Mutations in a minibinder designed against the quinol monooxygenase YgiN

The binder covered a mostly helical surface of the bacterial quinol monooxygenase YgiN, bordered by strand and loop residues, where acidic and basic side chains lay among aromatic and small nonpolar ones. Nothing was tested at the bench, and all structures and effects on binding were computed.

Target sequence: MGRVVIACYAPRAGREEELHHLAREHVPRLRAEGLVTGREPIISVATDGTVVEVFEWVSEAAIAAAHESAAVRAMWDEFERVSTYVPIGSLTEAARLFSEFAPLPSVSATPPPGHE

Starting binder sequence: RRLSREERIVLREYRRLAREVERELKRDPRFDEEFPDFVRRKVRRVGNFIEYKFERAGEGGISEKEARELLRYIRKRLEEIFRLIREEREQ

Co-folded model of the target and the binder:
Amino acid sequence: MGRVVIACYAPRAGREEELHHLAREHVPRLRAEGLVTGREPIISVATDGTVVEVFEWVSEAAIAAAHESAAVRAMWDEFERVSTYVPIGSLTEAARLFSEFAPLPSVSATPPPGHE
Amino acid sequence: RRLSREERIVLREYRRLAREVERELKRDPRFDEEFPDFVRRKVRRVGNFIEYKFERAGEGGISEKEARELLRYIRKRLEEIFRLIREEREQ
């Protein structure tokens, strides 16, 4: 049975863009390991800058397997360098009747214009 | 909730190894602040997984088999962390 989780990552000062990049790659990297379903994650940002990710593991066993995977642990080491895990309940939005978050900013694929 | 006997054994070993990591970090003042903090977060991640397993087990606690598996996991992960510290010291 699949397991939907909410993961919250509070960025360290100055590391917000690095965290955003890692968050976009998180589910694709887990999917490459067969650990998550085909459901697309929802990735958003709280008012305090915390990244909120909702995604679905294929099973409880997949969660345990992720903790045994060297590739997954290396990825999560990168998350730990730029952020800390916080509980969803610590966010102001979590206490509201309807929790609203901004979407994670899009990454530009176009290089910046070459001018001064 | 109260920890079972098996859960107390697991937690005691985790805490023992976590203290050894902290001692090892403090032995070498050359580490900048970022590296020890990174290591402490890796140790914390091991603790978070233990907490997850305890919560999933519920009121009866983890089984003896699960406790043995967690002990192996803890030892393996913390040994990897010790190796990381030794490698950083040698640079």
């Amino acid at each position: 049975m699949g397991r939907v989780v909410i993961a919250c990552y509070a960025p360290r000062a100055g590391r917000e863009e690095e965290l955003h990049h890692l968050a976009r790659e998180h589910v694709p990297r887990l999917r490459a390991e067969g650990l998550v379903t085909g459901r697309e994650p929802i990735i958003s940002v709280a008012t305090d800058g915390t990244v909120v990710e909702v995604f679905e593991w294929v099973s409880e066993a997949a969660i345990a397997a992720a903790h045994e995977s060297a590739a997954v642990r290396a990825m999560w080491d990168e998350f730990e360098r730029v952020s800390t895990y916080v509980p969803i309940g610590s966010l102001t939005e979590a206490a509201r009747l309807f929790s609203e978050f901004a979407p994670l900013p899009s990454v530009s694929a176009t290089p910046p214009p070459g001018h001064e | 909730r109260r920890l079972s006997r098996e859960e107390r054994i697991v937690l005691r070993e985790y805490r023992r190894l976590a203290r050894e990591v902290e001692r090892e970090l403090k032995r070498d003042p050359r580490f900048d602040e970022e590296f020890p903090d990174f290591v402490r977060r890796k140790v914390r991640r091991v603790g978070n997984f233990i907490e997850y397993k305890f919560e999933r087990a519920g009121e009866g606690g983890i089984s003896e088999k699960e406790a043995r598996e967690l002990l192996r996991y803890i030892r393996k992960r913390l040994e990897e962390i010790f190796r990381l510290i030794r490698e950083e010291r040698e640079q």

The model could not place the 91-residue starting binder on the target with confidence. Each design was made from the best design so far and compared with it. Mutated positions always belong to the binder.

Design 1. Phe38→Glu/Arg45→Trp changed the binder's second helix, where neither original residue had a dependable contact. The calculation disfavored the pair. The binder's position remained uncertain, so no contact could explain the result, and the starting sequence was kept.

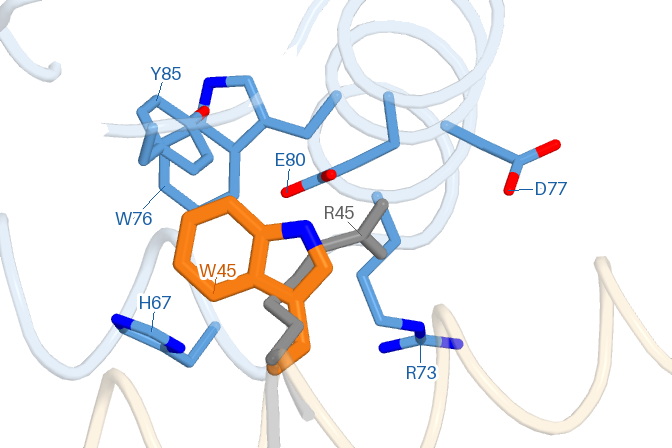
Arg45→Trp with target His67, Arg73, Trp76, Asp77, Glu80 and Tyr85, showing the old side chain in gray, the new one in orange and target residues in blue. Each close-up shows one of several predicted models, with close polar atoms joined by dashes; a bond that most other predictions lack is treated as absent in the text.

Design 2. Arg41→Tyr/Arg77→His replaced arginines in the second and third helices, neither with a known partner. The result was a poorer predicted binder. It too lacked a reliable placement, leaving the cause open.

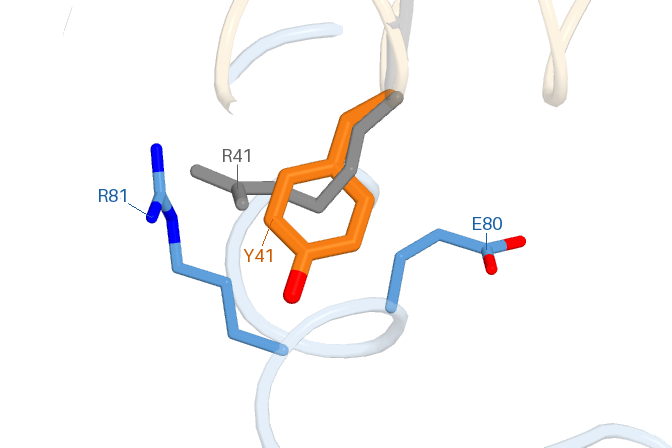
Arg41→Tyr with target Glu80 and Arg81, the old binder laid onto the new pose.

Design 3. Arg41→Thr/Arg56→Ala/Glu80→Val exchanged charged residues of the second and third helices, all without established contacts, for smaller neutral ones. By the model, this design was less likely to bind. No clear interface emerged to show why, and the starting sequence remained the best design so far.

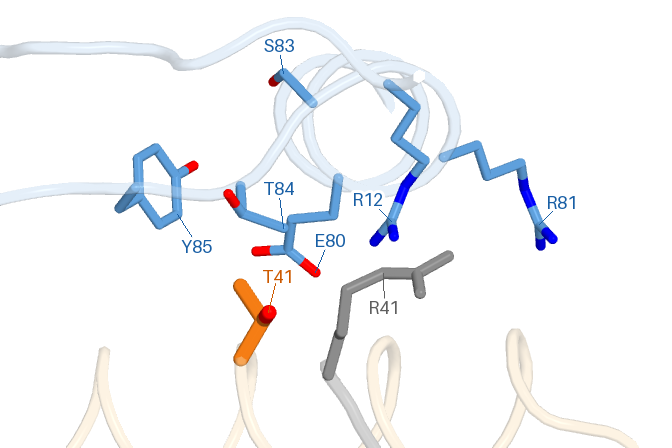
Arg41→Thr with target Arg12, Glu80, Arg81, Ser83, Thr84 and Tyr85.

Design 4. Glu66→Lys/Lys76→Arg/Arg77→Met altered the third helix, whose contacts were still undefined. The design was expected to be a stronger binder and became the best design so far. It took up a definite position, with binder Arg76 forming a salt bridge to target Glu68 and binder Met77 lying against target Arg73, while Lys66 had no consistent partner. Methionine may have removed repulsion between arginines while offering a flexible nonpolar surface, although no mutation was tested alone.

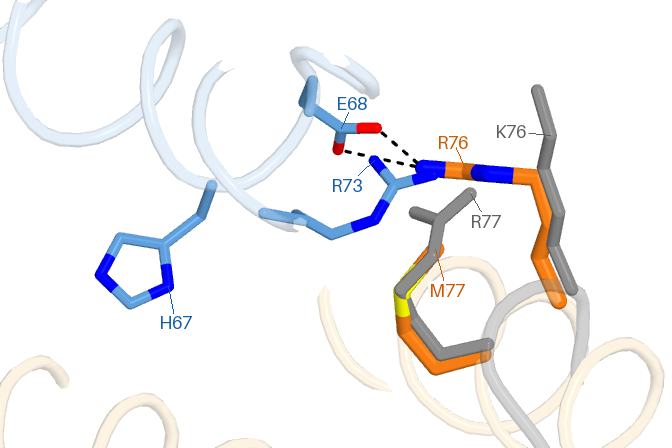
Arg77→Met and Lys76→Arg with target His67, Glu68 and Arg73.

Design 5. Arg41→Glu/Lys42→Arg/Arg76→Ala changed basic residues in the second and third helices. Binder Arg41 had rested against target Glu80 and the like-charged Arg12, while binder Lys42 and Arg76 had formed salt bridges with target Asp77 and Glu68, respectively. The calculation strongly disfavored the design, which no longer docked reliably. Alanine could not keep the bridge to Glu68, and a glutamate near target Glu80 may have added repulsion.

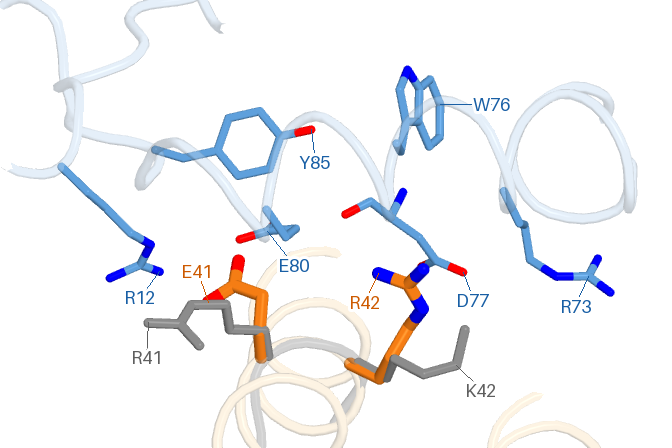
Arg41→Glu and Lys42→Arg, laid onto the earlier pose, with target Arg12, Arg73, Trp76, Asp77, Glu80 and Tyr85.

Design 6. In Lys42→Met/Asn48→Glu/Tyr73→Ile, the lysine had paired with target Asp77, the asparagine had no regular contact, and the third-helix tyrosine had leaned on target His67. This was a much poorer predicted binder, without a trustworthy placement. Losing both a charge pair and an aromatic ring was a plausible cause, though their shares could not be separated.

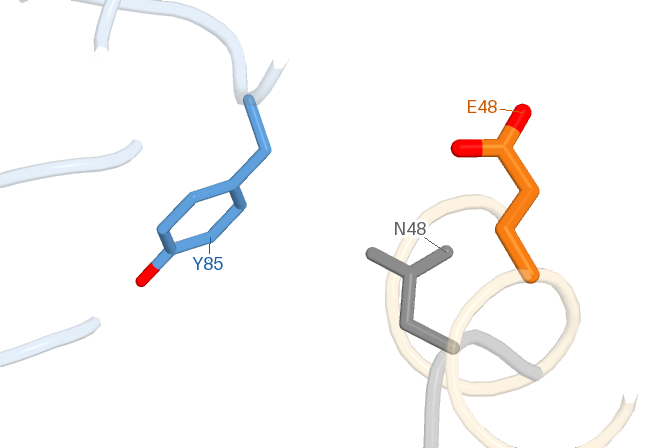
Asn48→Glu, laid onto the earlier pose, with target Tyr85.

Design 7. Glu80→Arg reversed the charge of a third-helix residue that had formed a salt bridge with target Arg73. The design was far less likely to bind, by the model, and its position became uncertain. As the only mutation, it accounted for the whole effect, probably because an attraction was replaced by repulsion between arginines.

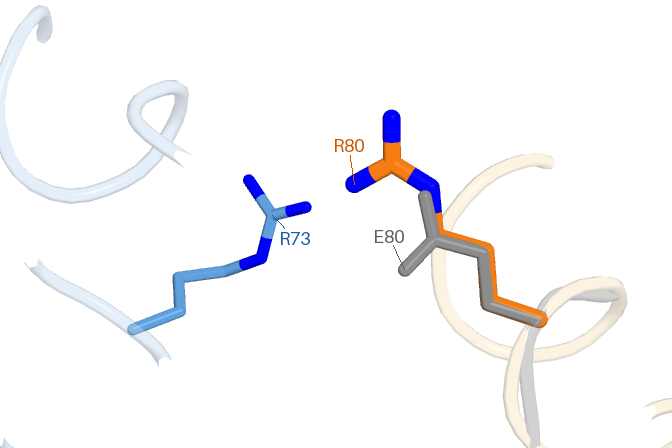
Glu80→Arg, laid onto the earlier pose, with target Arg73.

Design 8. Asn48→Gly/Phe49→Thr changed neighbors in the second helix, of which only the phenylalanine had a steady contact, covering target Ala64 and His67. A much weaker binder was expected, and no dependable interface remained. Threonine was probably too small to cover that patch, and glycine may also have loosened the helix.

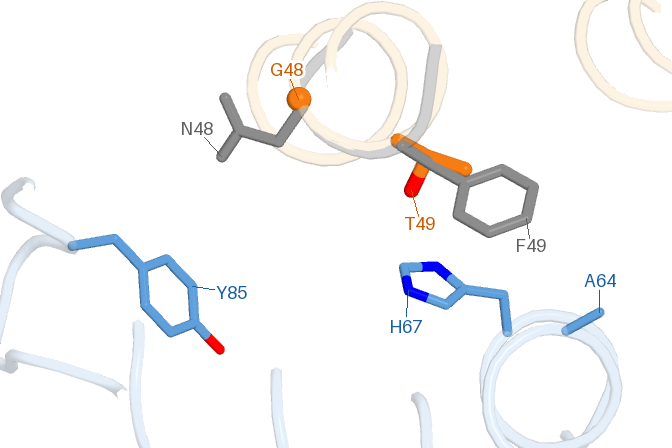
Phe49→Thr and Asn48→Gly, laid onto the earlier pose, with target Ala64, His67 and Tyr85.

Design 9. Arg45→Phe/Phe49→Tyr again changed the ring over target Ala64 and His67. Binder Arg45 had lain against target Trp76 and Asp77, hydrogen-bonding to the backbone of the former and forming a salt bridge with the latter. The pair was heavily disfavored by the calculation, and the binder lost its defined position. Loss of the arginine was the likelier cause, since phenylalanine could supply neither its charge nor its hydrogen bond.

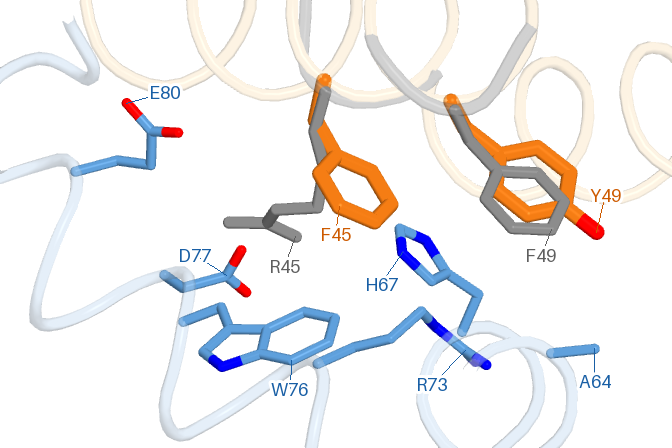
Arg45→Phe and Phe49→Tyr, laid onto the earlier pose, with target Ala64, His67, Arg73, Trp76, Asp77 and Glu80.

Design 10. Arg41→Phe/Phe49→Val/Arg76→Phe replaced the arginine beside target Arg12 and Glu80, the ring on target Ala64 and His67, and the arginine paired with target Glu68. The model rated this design far less likely to bind and could not place it securely. As in designs 5 and 8, a lost bridge to Glu68 or a smaller side chain at position 49 may have contributed.

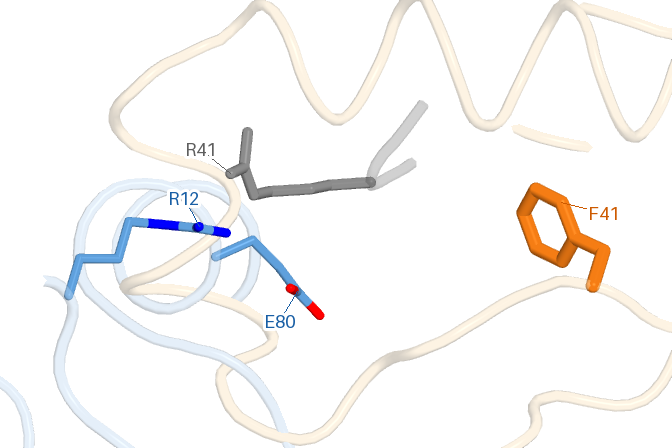
Arg41→Phe, laid onto the earlier pose, with target Arg12 and Glu80.

Design 11. Phe38→His/Lys42→His/Arg56→Trp spanned the second helix. Binder Phe38 had touched target Asp77 and Lys42 had paired with it, while binder Arg56 had packed and formed a salt bridge with target Glu60, near target Arg3. The outcome was a far poorer predicted binder with no settled position. Mostly uncharged histidine and neutral tryptophan presumably could not replace the cations facing these acids.

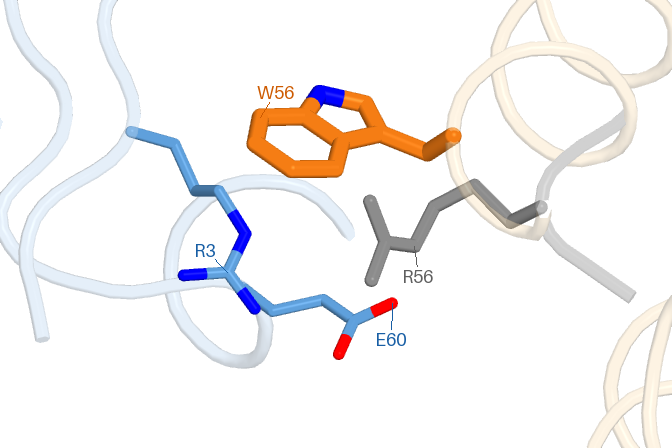
Arg56→Trp with target Arg3 and Glu60.

Design 12. Phe49→Tyr/Lys53→Gln changed the ring on target Ala64 and His67 and a lysine one turn away that only grazed target Ala64. The calculation favored this design, which became the best design so far. Tyr49 kept the ring's contacts, and Gln53 brushed target Glu60. These small differences did not explain the gain, but the tolerance of tyrosine further implicated Arg45→Phe in design 9.

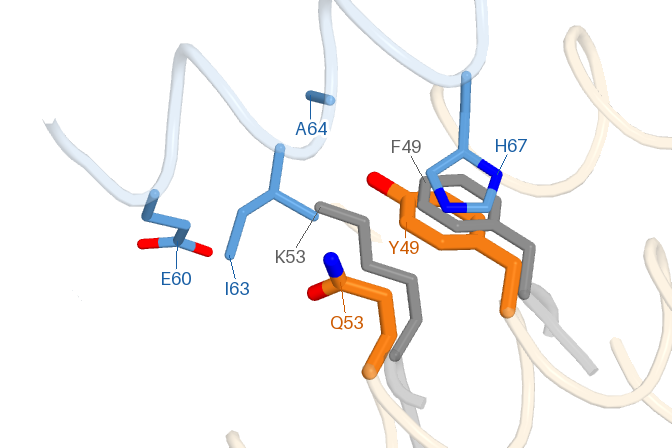
Phe49→Tyr and Lys53→Gln with target Glu60, Ile63, Ala64 and His67.

Design 13. Pro36→Val replaced a second-helix residue with no lasting target contact. A stronger binder was expected, and the mutation was carried forward. Valine made no steady contact either. Unlike proline, it can donate a backbone hydrogen bond, so it may have steadied the helix that carried much of the interface.

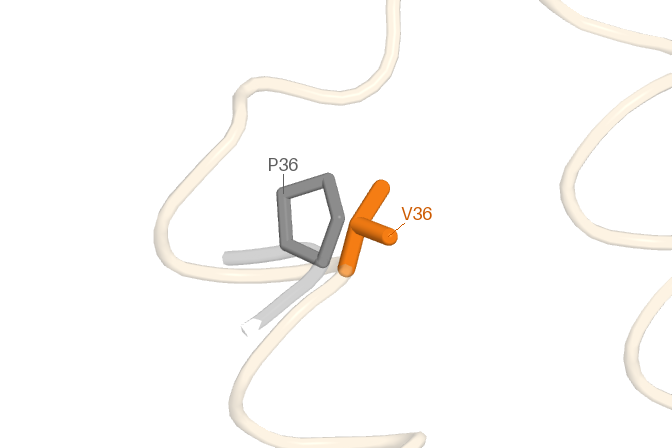
Pro36→Val, with no target residue close enough to be drawn.

Design 14. Arg1→Lys/Leu78→Phe changed the N-terminal residue and a third-helix leucine, neither in regular contact with the target. By the model, the design was more likely to bind, and both mutations were retained. The new side chains also lacked target partners, so the contacts offered no explanation.

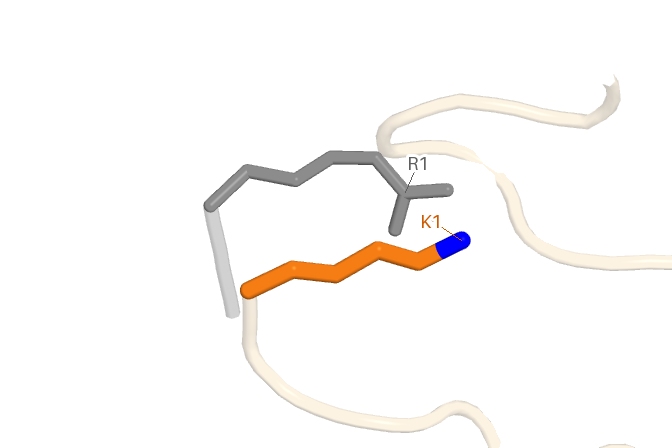
Arg1→Lys, with no target residue close enough to be drawn.

Design 15. Phe38→Ala/Lys65→Glu removed the ring resting on target Asp77 and reversed a third-helix charge that had no steady partner. The design was about equal as a predicted binder and was not adopted. Neither new residue touched the target consistently, while binder Arg45 gained packing against target Glu80 and binder Arg41 no longer sat close to target Arg12. The ring thus appeared dispensable, unless these shifts or Glu65 offset its loss.

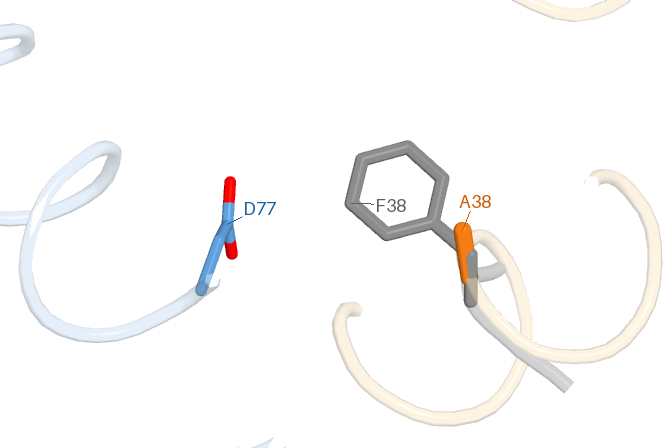
Phe38→Ala with target Asp77.

Design 16. Glu69→Lys reversed the charge of a third-helix residue with no persistent target contact. The calculation disfavored it by a wide margin. The lysine found no partner either, so the contacts did not account for the drop. Another positive charge near binder Lys65, Lys66, Arg68 and Arg72 may have destabilized the helix.

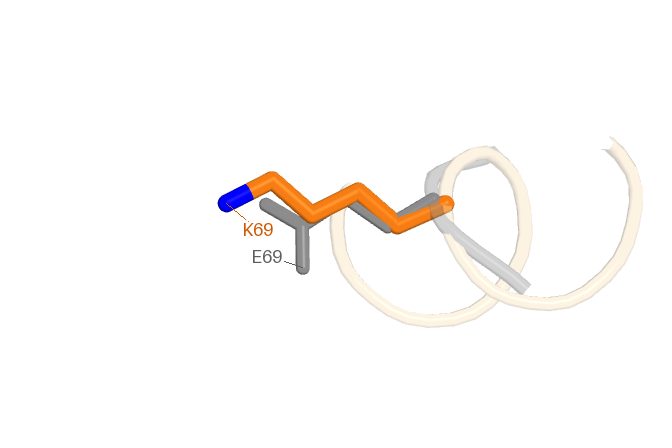
Glu69→Lys, with no target residue close enough to be drawn.

Design 17. Arg56→Glu/Glu79→Arg swapped charges between the second and third helices. The arginine had paired with target Glu60 near target Arg3, whereas the glutamate had no stable contact. The design was expected to be a much weaker binder and could not be positioned reliably. Placing an acid opposite Glu60 probably cost more than any attraction to Arg3 could return.

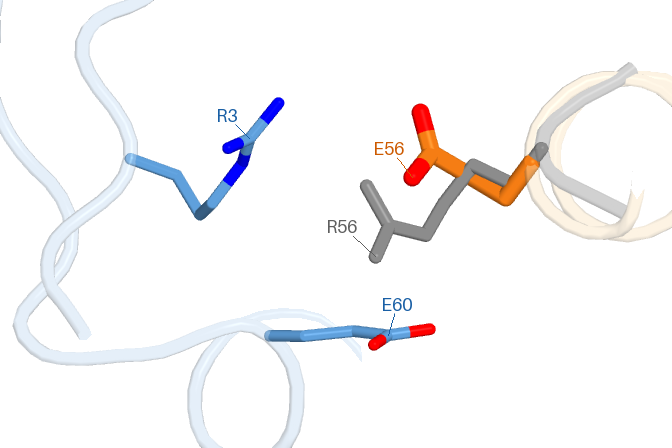
Arg56→Glu, laid onto the earlier pose, with target Arg3 and Glu60.

Design 18. Arg45→Tyr/Tyr73→His/Glu80→Leu altered residues across the interface. The arginine had lain on target Trp76 and bridged to target Asp77 and Glu80, the tyrosine had touched target His67, and the glutamate had paired with target Arg73. This proved a much poorer predicted binder, with no clear placement. Neutral side chains at positions 45 and 80 could not sustain the salt bridges, a likely cause in keeping with designs 7 and 9.

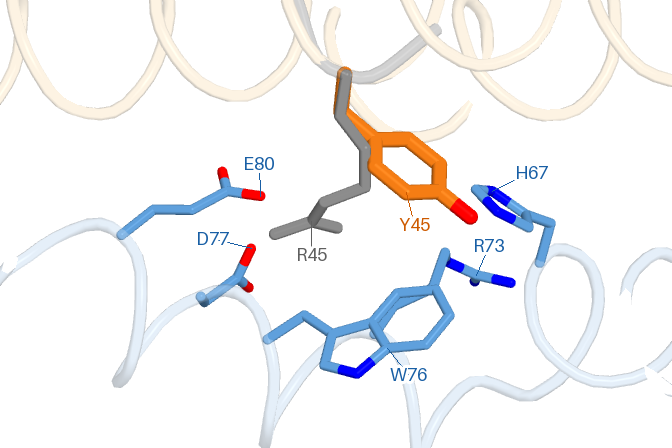
Arg45→Tyr, laid onto the earlier pose, with target His67, Arg73, Trp76, Asp77 and Glu80.

Design 19. Arg68→Glu/Glu69→Tyr/Arg72→Gly changed third-helix residues that had no consistent target partners. The model found the design more likely to bind, and it was kept. Binder Tyr69 hydrogen-bonded to target Glu68, while binder Glu68 and Gly72 made no steady contact. The new bond may have helped, as may the reduced positive charge along the helix, which would fit design 16, but neither effect was isolated.

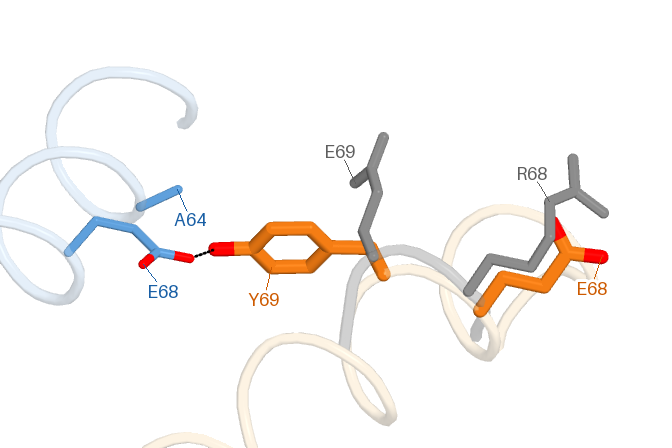
Glu69→Tyr and Arg68→Glu with target Ala64 and Glu68.

Design 19 was the best overall, combining its mutations with those of designs 4, 12, 13 and 14. It was a far better predicted binder than the starting sequence and had a confidently modelled interface.

Final binder sequence: KRLSREERIVLREYRRLAREVERELKRDPRFDEEFVDFVRRKVRRVGNYIEYQFERAGEGGISEKKAEYLLGYIRRMFEEIFRLIREEREQ

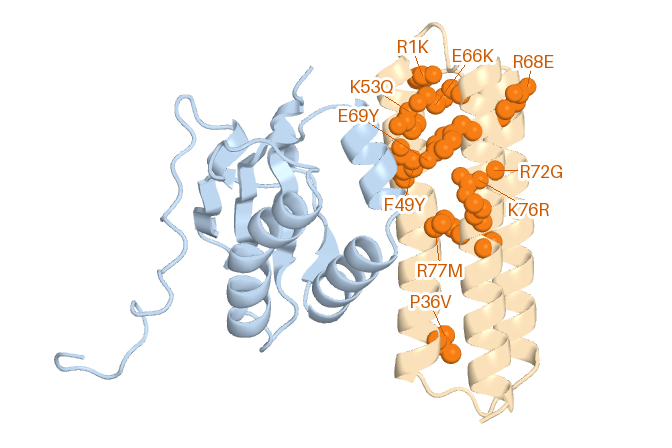
The final complex, with the target in pale blue, the binder in pale orange and side chains that differ from the start as orange spheres.

On this target, the predictions favored long basic side chains from the binder's second and third helices opposite the exposed acids. Binder Lys42 and Arg45 paired with target Asp77, with Arg45 also reaching target Glu80 and Trp76, and binder Arg41 lay against target Glu80. Binder Arg56 and, in the final complex, Lys66 paired with target Glu60, while binder Arg76 and Tyr69 engaged target Glu68. Target Arg73 was best met by an acid at binder position 80, with neutral Met77 alongside.

The calculations also favored aromatic cover on the same surface, with binder Tyr49 and Tyr73 on target His67 and binder Tyr52 on target Ile63. Valine was preferred to proline at binder position 36, and the ring at 38 seemed optional. The clearest mutations to avoid were the charge reversals Glu80→Arg and Glu69→Lys, each strongly disfavored on its own. Designs that removed the binder's positive charge at 41, 42, 45, 56 or 76, or shrank its rings at 49 or 73, were also poorer predicted binders, although those changes were tested only in combination.